The target is a Myb/SANT-like DNA-binding domain-containing protein from Glomeromycetes.

Target sequence: MVEWTDSQIRILIDERRNRNDEYHNFGRNRIRFWDSIATRINQEHNTSFNGYQCKEKFMNLVRDYNDQIFFAYV

Starting nanobody, numbered sequentially along its chain: QVQLAESGGGLVQAGGSLRLSCAASGRTFSTSAMGWFRQAPGKERDFVAGITSRKGITYYADSVKGRFTITRDNYKNTLYLQMDSLKPEDTAVYYCKGRDVSFDDGVFSDVWGQGTLVTVSS

Structure prediction before any mutation:
């Protein structure tokens, strides 16, 4: 149901990386940061993501990458 | 920052069982894969068993398949290794491994426990 395309994932990762200082400046309001990314993706891809979905997807991408690194040295 | 502490090692006769525990502190336990490694005297550290962070998929070295079981309790932040049908060749220092990952801080590093000695007598 909630499937992410490669281009949507690239937007998500690039925004988090390129706006790192802004992210940290939000403090308790970091959902607003994720909401802004959702707005951009929705406009470009005609989707209906929200900020929570963006945060969750990003966190899962980090976990998946870390798992790959862990088992690459086995 | 993640810190790992193993316990449960000891002396056991061949055919016996032990359960190792690895307590994690710091960043959440569920953010990385975790695993057990072992190092016998004069040998390199070898993979024993691992478990993925999201789906809980388990992997085992051929030498321990069917005898050892890895499990994880995300509520207690503890990794376990149930070791059954122990053999003298299982004698080693057993290490718990995880990773400390912070995208915000650029931290991507392995974390090891101090080790717990398992001695299997014939």
């Amino acid at each position: 149901m909630v499937e992410w395309t490669d281009s949507q994932i690239r937007i998500l990762i690039d925004e988090r990386r390129n706006r790192n200082d802004e992210y940290h400046n939000f403090g308790r309001n970091r959902i607003r940061f994720w909401d802004s990314i959702a707005t951009r993706i929705n406009q470009e891809h005609n989707t209906s993501f929200n900020g929570y979905q963006c945060k969750e997807k990003f966190m899962n991408l980090v976990r998946d990458y870390n798992d790959q690194i862990f088992f690459a040295y086995v | 920052q993640v810190q790992l502490a193993e316990s449960g090692g000891g002396l056991v006769q061949a055919g016996g069982s032990l359960r190792l525990s690895c307590a994690a502190s710091g960043r959440t336990f569920s953010t990385s894969a975790m695993g057990w490694f072992r190092q016998a005297p004069g040998k390199e550290r070898d993979f024993v068993a691992g478990i993925t962070s999201r789906k809980g998929i388990t992997y085992y070295a051929d030498s321990v398949k069917g005898r050892f079981t890895i499990t994880r309790d995300n509520y207690k932040n503890t990794l376990y290794l149930q070791m059954d049908s122990l053999k003298p060749e299982d004698t080693a220092v057993y290490y718990c491994k995880g990773r400390d990952v912070s995208f915000d801080d650029g931290v991507f590093s392995d974390v090891w426990g101090q080790g717990t000695l398992v001695t299997v007598s014939s």

All structures and binding effects here come from computation rather than measurement.

## Trial 1: A33Y

Would the CDR1 mutation A33Y disrupt binding to the target? No, predicted binding looks undisturbed. Like alanine, tyrosine makes a backbone hydrogen bond to target Asp67 and rests against Asp67, Phe70 and Phe71. Binder Ser32 gains hydrogen bonds to target Asn66 and Asp67, while binder Lys97 and Arg99 lose touch with target Phe70, so gains and losses may cancel. The starting design remains the template, the best so far.

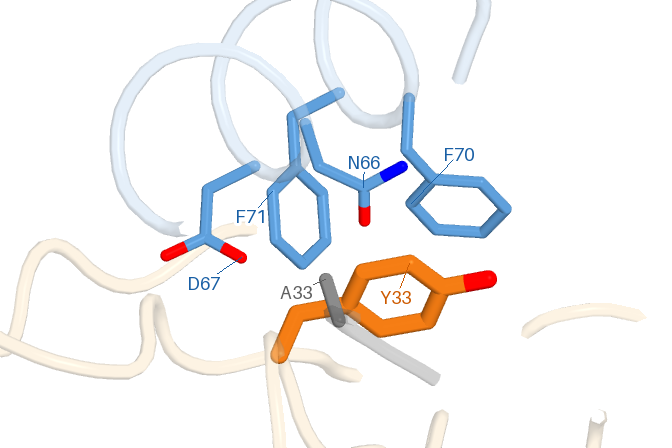
A33Y, with the old side chain gray, the new one orange, and target Asn66, Asp67, Phe70 and Phe71 blue. Each close-up shows one of several predicted models, with close polar atoms joined by dashes; the discussion ignores those that don't recur across predictions.

## Trial 2: Y59R

What does Y59R, in CDR2, do to complex formation? It is predicted to leave it unaffected. Both side chains lie against target Phe71, suggesting that arginine's long stem and flat tip can stand in for a ring. The template keeps Tyr59.

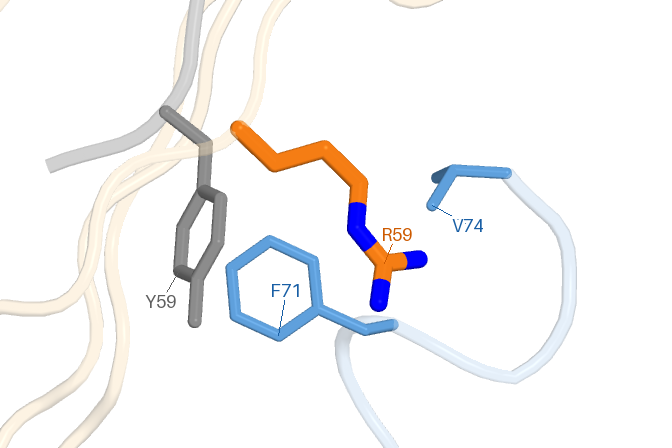
Y59R beside target Phe71 and Val74.

## Trial 3: A33E

How does A33E alter the way the binder recognises the target? Predicted recognition worsens sharply, and no reliable binding pose emerges. Binder Ala33 touches target Asp67, Phe70 and Phe71, so glutamate would probably bury a negative charge between another acid and two oily rings. Since the larger tyrosine is tolerated, charge is a likelier cause than size. The mutation is dropped.

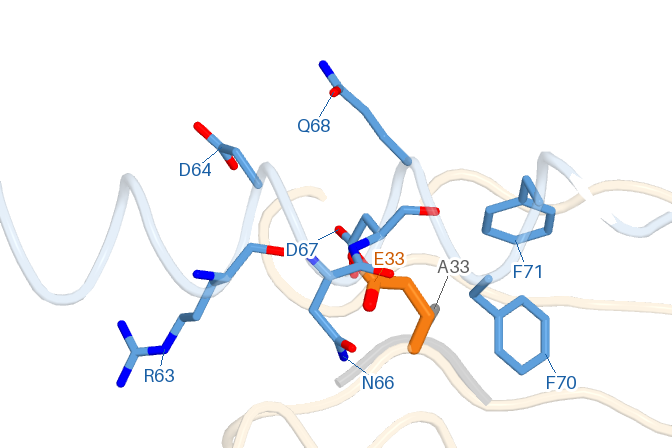
A33E laid onto the template's pose, among target residues including Asp67, Phe70 and Phe71.

## Trial 4: S53H

S53H, in CDR2: keep or toss? Toss; modelled binding worsens. Serine hydrogen-bonds to target Asp67 through both backbone and side chain, whereas the histidine variant cannot be placed with confidence. A bulky ring probably cannot reproduce the geometry of that short hydroxyl.

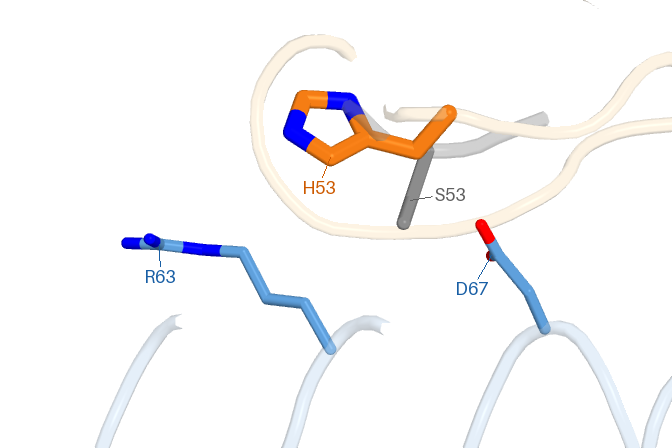
S53H beside target Arg63 and Asp67.

## Trial 5: G50I

Would G50I, also in CDR2, disrupt binding? Yes, binding is predicted to suffer. Glycine only grazes target Phe71, and isoleucine might seem a natural partner for that ring, but the variant's pose is uncertain. There may be too little room for a branched side chain, and the template keeps Gly50.

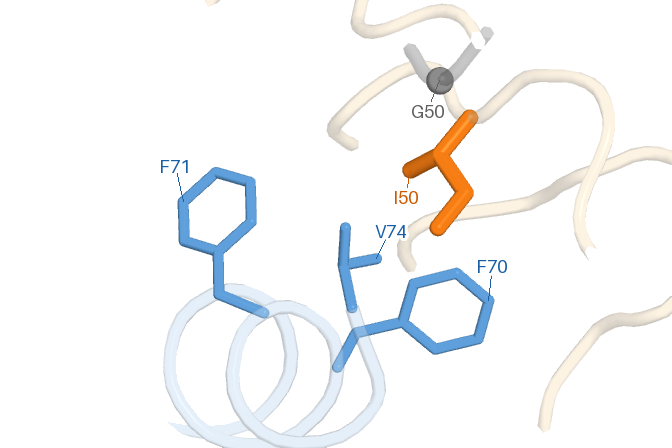
G50I with target Phe70, Phe71 and Val74.

## Trial 6: A33P

What would you expect of A33P? Complex formation is predicted to be favoured. Proline, which has no backbone NH, gives up alanine's hydrogen bond to target Asp67 and its contact with Phe71, nestling against Asn66, Asp67 and Phe70.

Its neighbours also engage: binder Thr31 meets target Arg63, binder Thr52 meets target Asp67, and binder Ser53 hydrogen-bonds to the backbone of target Arg63. Proline's rigidity may hold CDR1 in a shape that seats both loops better, outweighing the lost bond. Pro33 enters the template.

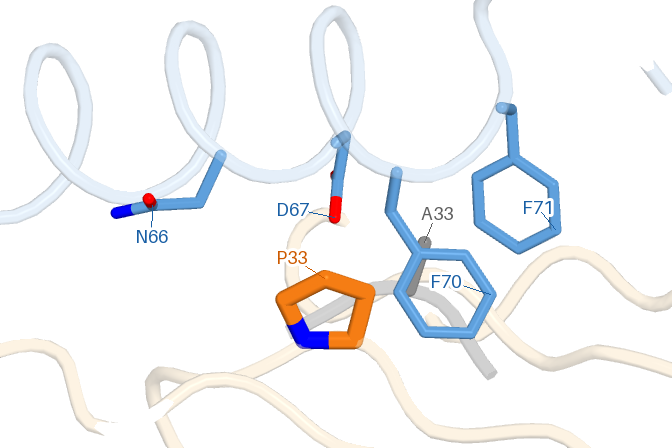
A33P with target Asn66, Asp67, Phe70 and Phe71.

## Trial 7: T52Y

How does T52Y, in CDR2, change recognition? Computed recognition becomes far worse. Threonine fits against target Asp67 and Phe71, and with tyrosine no convincing complex forms. The large ring probably crowds a spot where the loop runs close to the target helix. Thr52 stays in the template.

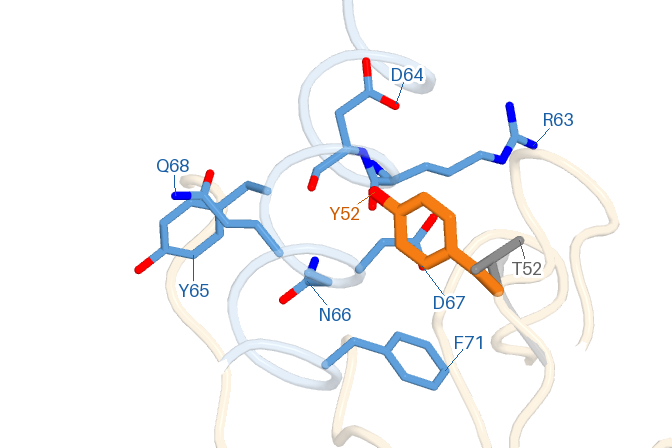
T52Y laid onto the template's pose, with target residues including Asp64, Asp67 and Phe71.

## Trial 8: R54N

Should we keep or toss R54N, in CDR2? Toss; predicted binding weakens. Arginine leans on target Asn60 and forms a salt bridge with Asp64. Asparagine preserves the backbone hydrogen bond to target Asp67, but loses Asn60 and offers Asp64 only a neutral hydrogen bond. This acidic patch seems to reward positive charge, reach or both.

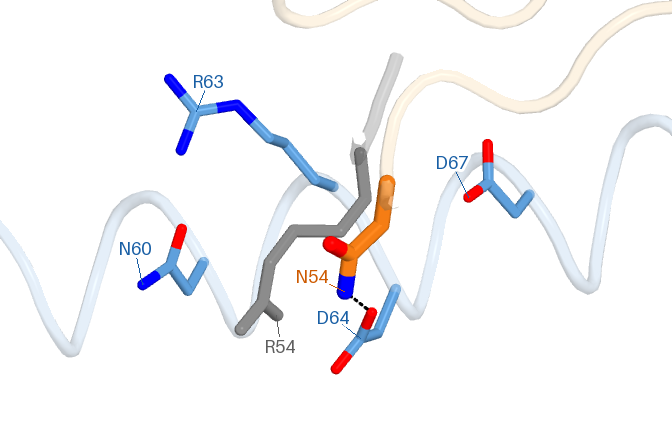
R54N with target Asn60, Arg63, Asp64 and Asp67.

## Trial 9: G35R

Would G35R, in CDR1, disrupt binding? Yes, severely, according to the prediction. Glycine just brushes target Phe70, and the arginine variant has no dependable pose. A long, charged side chain probably finds neither space nor an acidic partner by this aromatic surface. The template keeps Gly35.

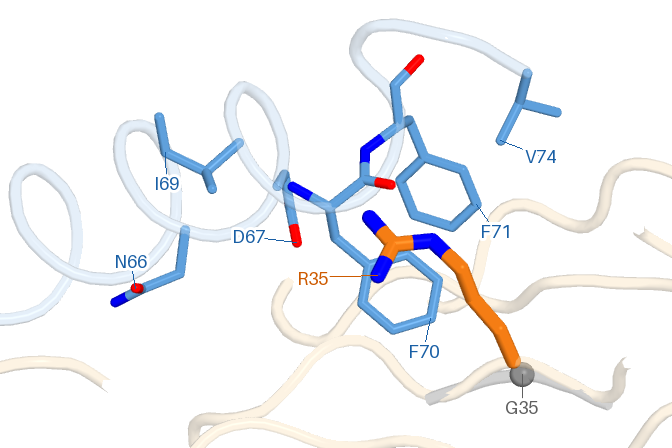
G35R laid onto the template's pose, near target residues including Ile69, Phe70 and Phe71.

## Trial 10: T31D

Can you predict the effect of T31D, in CDR1? Complex formation is expected to be favoured. Where threonine simply touches target Arg63, aspartate forms a salt bridge with it, a plausible source of the gain. Elsewhere, binder Phe37 picks up target Phe70, and binder Phe103 moves from target Arg16 and Phe58 to Met59 and Arg63. Asp31 joins the template.

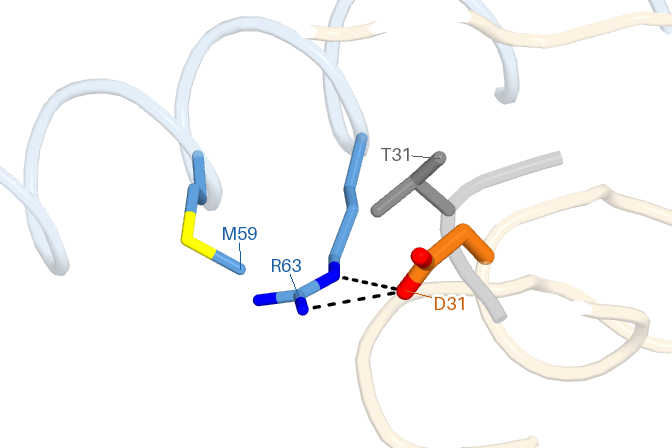
T31D beside target Met59 and Arg63.

## Trial 11: D105E

How does D105E, in CDR3, alter recognition? Modelled recognition is unchanged. Either acid makes only glancing contact with target His24, so the extra carbon appears to buy nothing. The template retains Asp105.

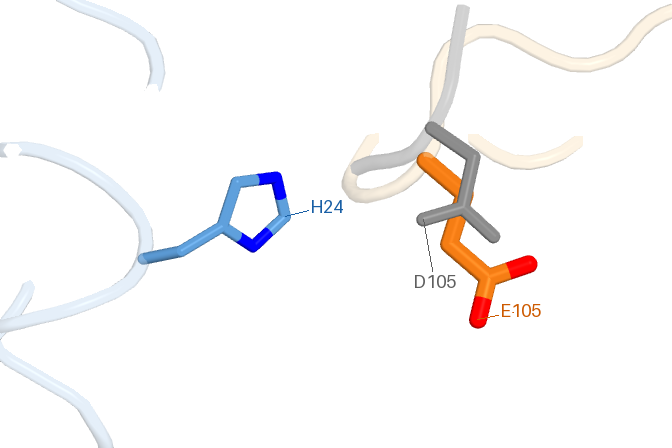
D105E beside target His24.

## Trial 12: F108Y

F108Y, in CDR3: keep or toss? Either, as predicted binding is unaffected. Both rings sit against target Val62, Tyr65 and Asn66, suggesting that the ring does the work and the hydroxyl adds little. Phe108 stays in the template.

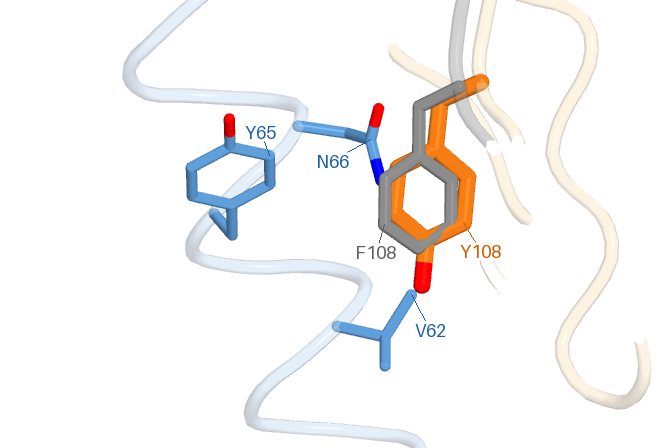
F108Y with target Val62, Tyr65 and Asn66.

## Trial 13: G106L

Would G106L, in CDR3, disrupt binding? No, it enhances predicted binding. Glycine has no lasting contact, while leucine reaches target Arg16 and Phe58, the pair that binder Phe103 leaves in trial 10. Leucine probably covers the exposed ring and the arginine's hydrocarbon stem, filling a vacancy. Leu106 is carried forward.

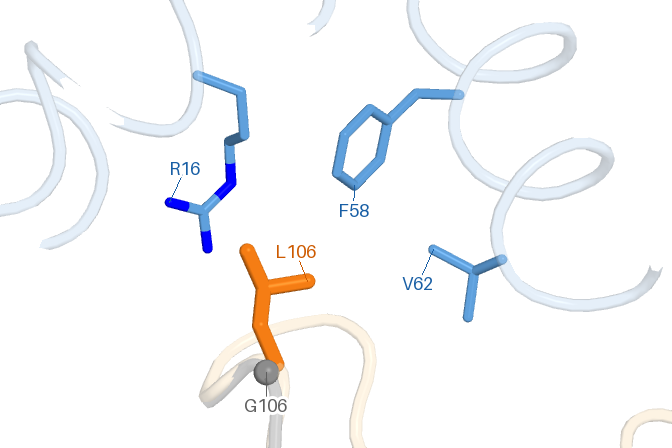
G106L with target Arg16, Phe58 and Val62.

## Trial 14: S102D

What happens to complex formation with S102D, in CDR3? It is predicted to be favoured. Neither serine nor aspartate touches the target consistently, and the only added contact is binder Arg54 settling against target Asp64. The contacts do not really explain the gain, but Asp102 joins the template.

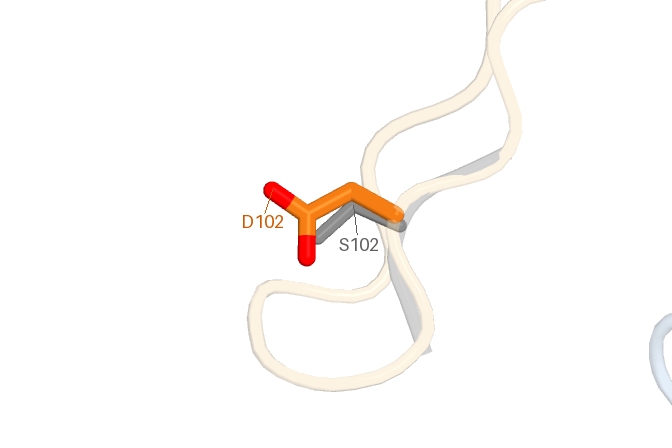
S102D, with no target residue close enough to draw.

## Trial 15: S109E

How does S109E, in CDR3, affect recognition? Computed recognition stays about the same. Neither side chain holds a contact with the target, and a new hydrogen bond from binder Arg54 to target Asn60 brings no evident benefit. The template keeps Ser109.

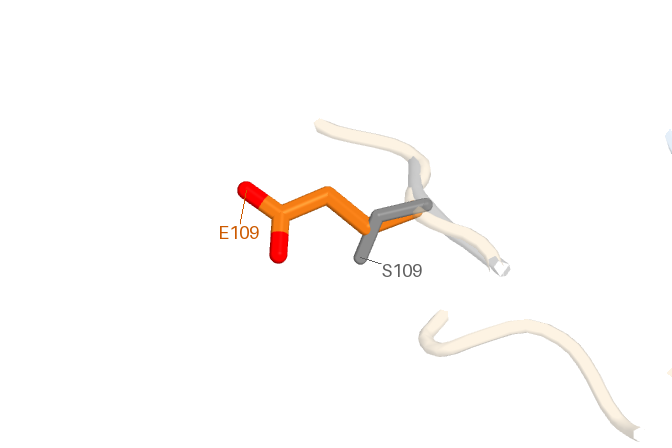
S109E, with no target residue within drawing range.

## Trial 16: P33Y

Do we keep or toss P33Y, back in CDR1? Toss; binding is predicted to worsen. Tyrosine retains proline's contacts with target Asn66, Asp67 and Phe70 and adds Phe71, while binder Phe47 gains target Phe70. However, binder Arg99 no longer lies against target Asn66, Ile69 and Phe70.

As in trial 1, tyrosine seems to displace that arginine, and here it also sacrifices proline's rigidity. A residue that ties with alanine can thus lose to proline.

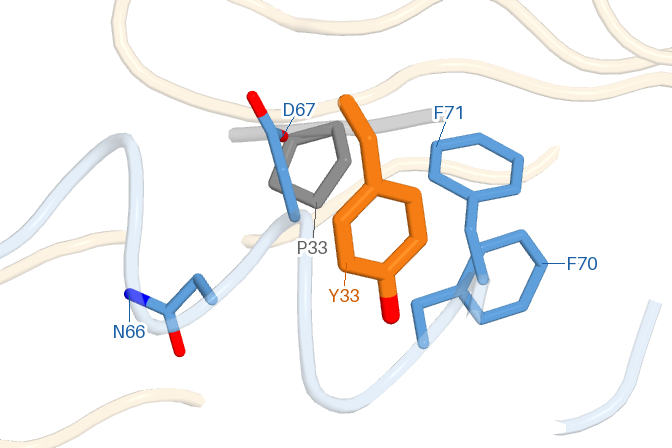
P33Y with target Asn66, Asp67, Phe70 and Phe71.

## Trial 17: L106Y

Would L106Y, in CDR3, disrupt binding? Yes, modelled binding weakens. Both residues touch target Arg16 and Phe58, so the contacts alone do not say why. Leucine's compact shape may fit better than a long ring with a polar tip. The template keeps Leu106.

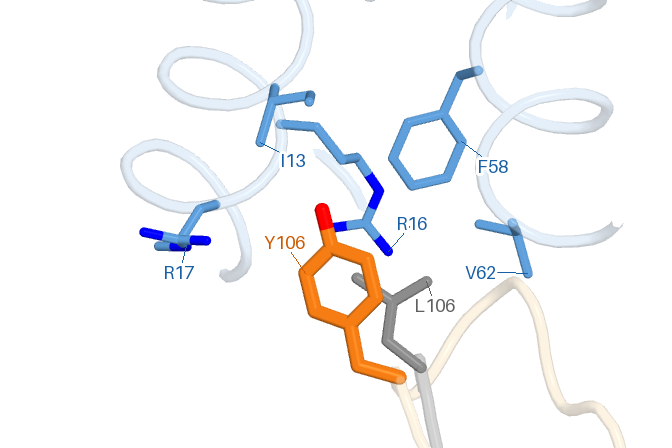
L106Y with target Ile13, Arg16, Arg17, Phe58 and Val62.

## What does this target want?

The best design carries T31D, A33P, S102D and G106L. It is predicted to bind far better than the starting nanobody, with a confidently modelled interface.

Its sequence: QVQLAESGGGLVQAGGSLRLSCAASGRTFSDSPMGWFRQAPGKERDFVAGITSRKGITYYADSVKGRFTITRDNYKNTLYLQMDSLKPEDTAVYYCKGRDVDFDDLVFSDVWGQGTLVTVSS

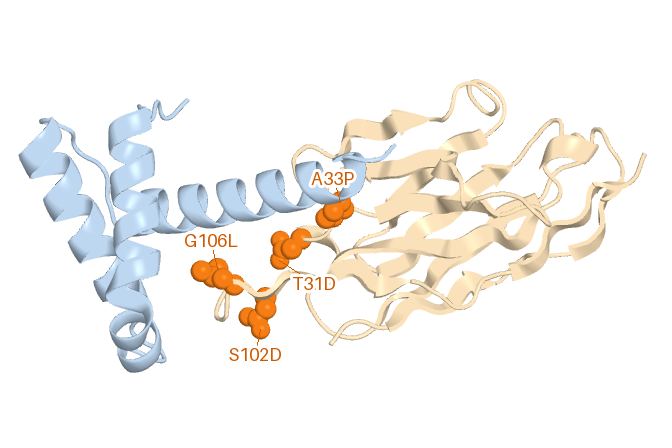
The final complex, with the target pale blue, the binder pale orange and the mutated side chains as orange spheres.

Along the polar stretch of the target helix, the predictions favour matched charges: binder Asp31 for target Arg63, and binder Arg54 for target Asp64. Around target Asp67 they favour compact binder residues, namely rigid Pro33, small Thr52 and hydrogen-bonding Ser53.

The target's hydrophobic Phe70, Phe71 and Val74 are covered by binder Phe37, Phe47 and Tyr59 and the long side chains of Lys97 and Arg99, with arginine also acceptable at 59. In CDR3, the predictions favour leucine at 106 against target Arg16 and Phe58, accept either tested ring at 108, and prefer aspartate at 102 for unclear reasons. Binder Asp104, never varied, bonds to target Arg16, Tyr23, His24 and Arg30.

The predictions argue against an acid at binder position 33, bulky replacements at 35, 50, 52 and 53, a short neutral residue at 54, and tyrosine in place of Pro33 or Leu106. Added bulk appears to help only where there is open surface that suits its shape.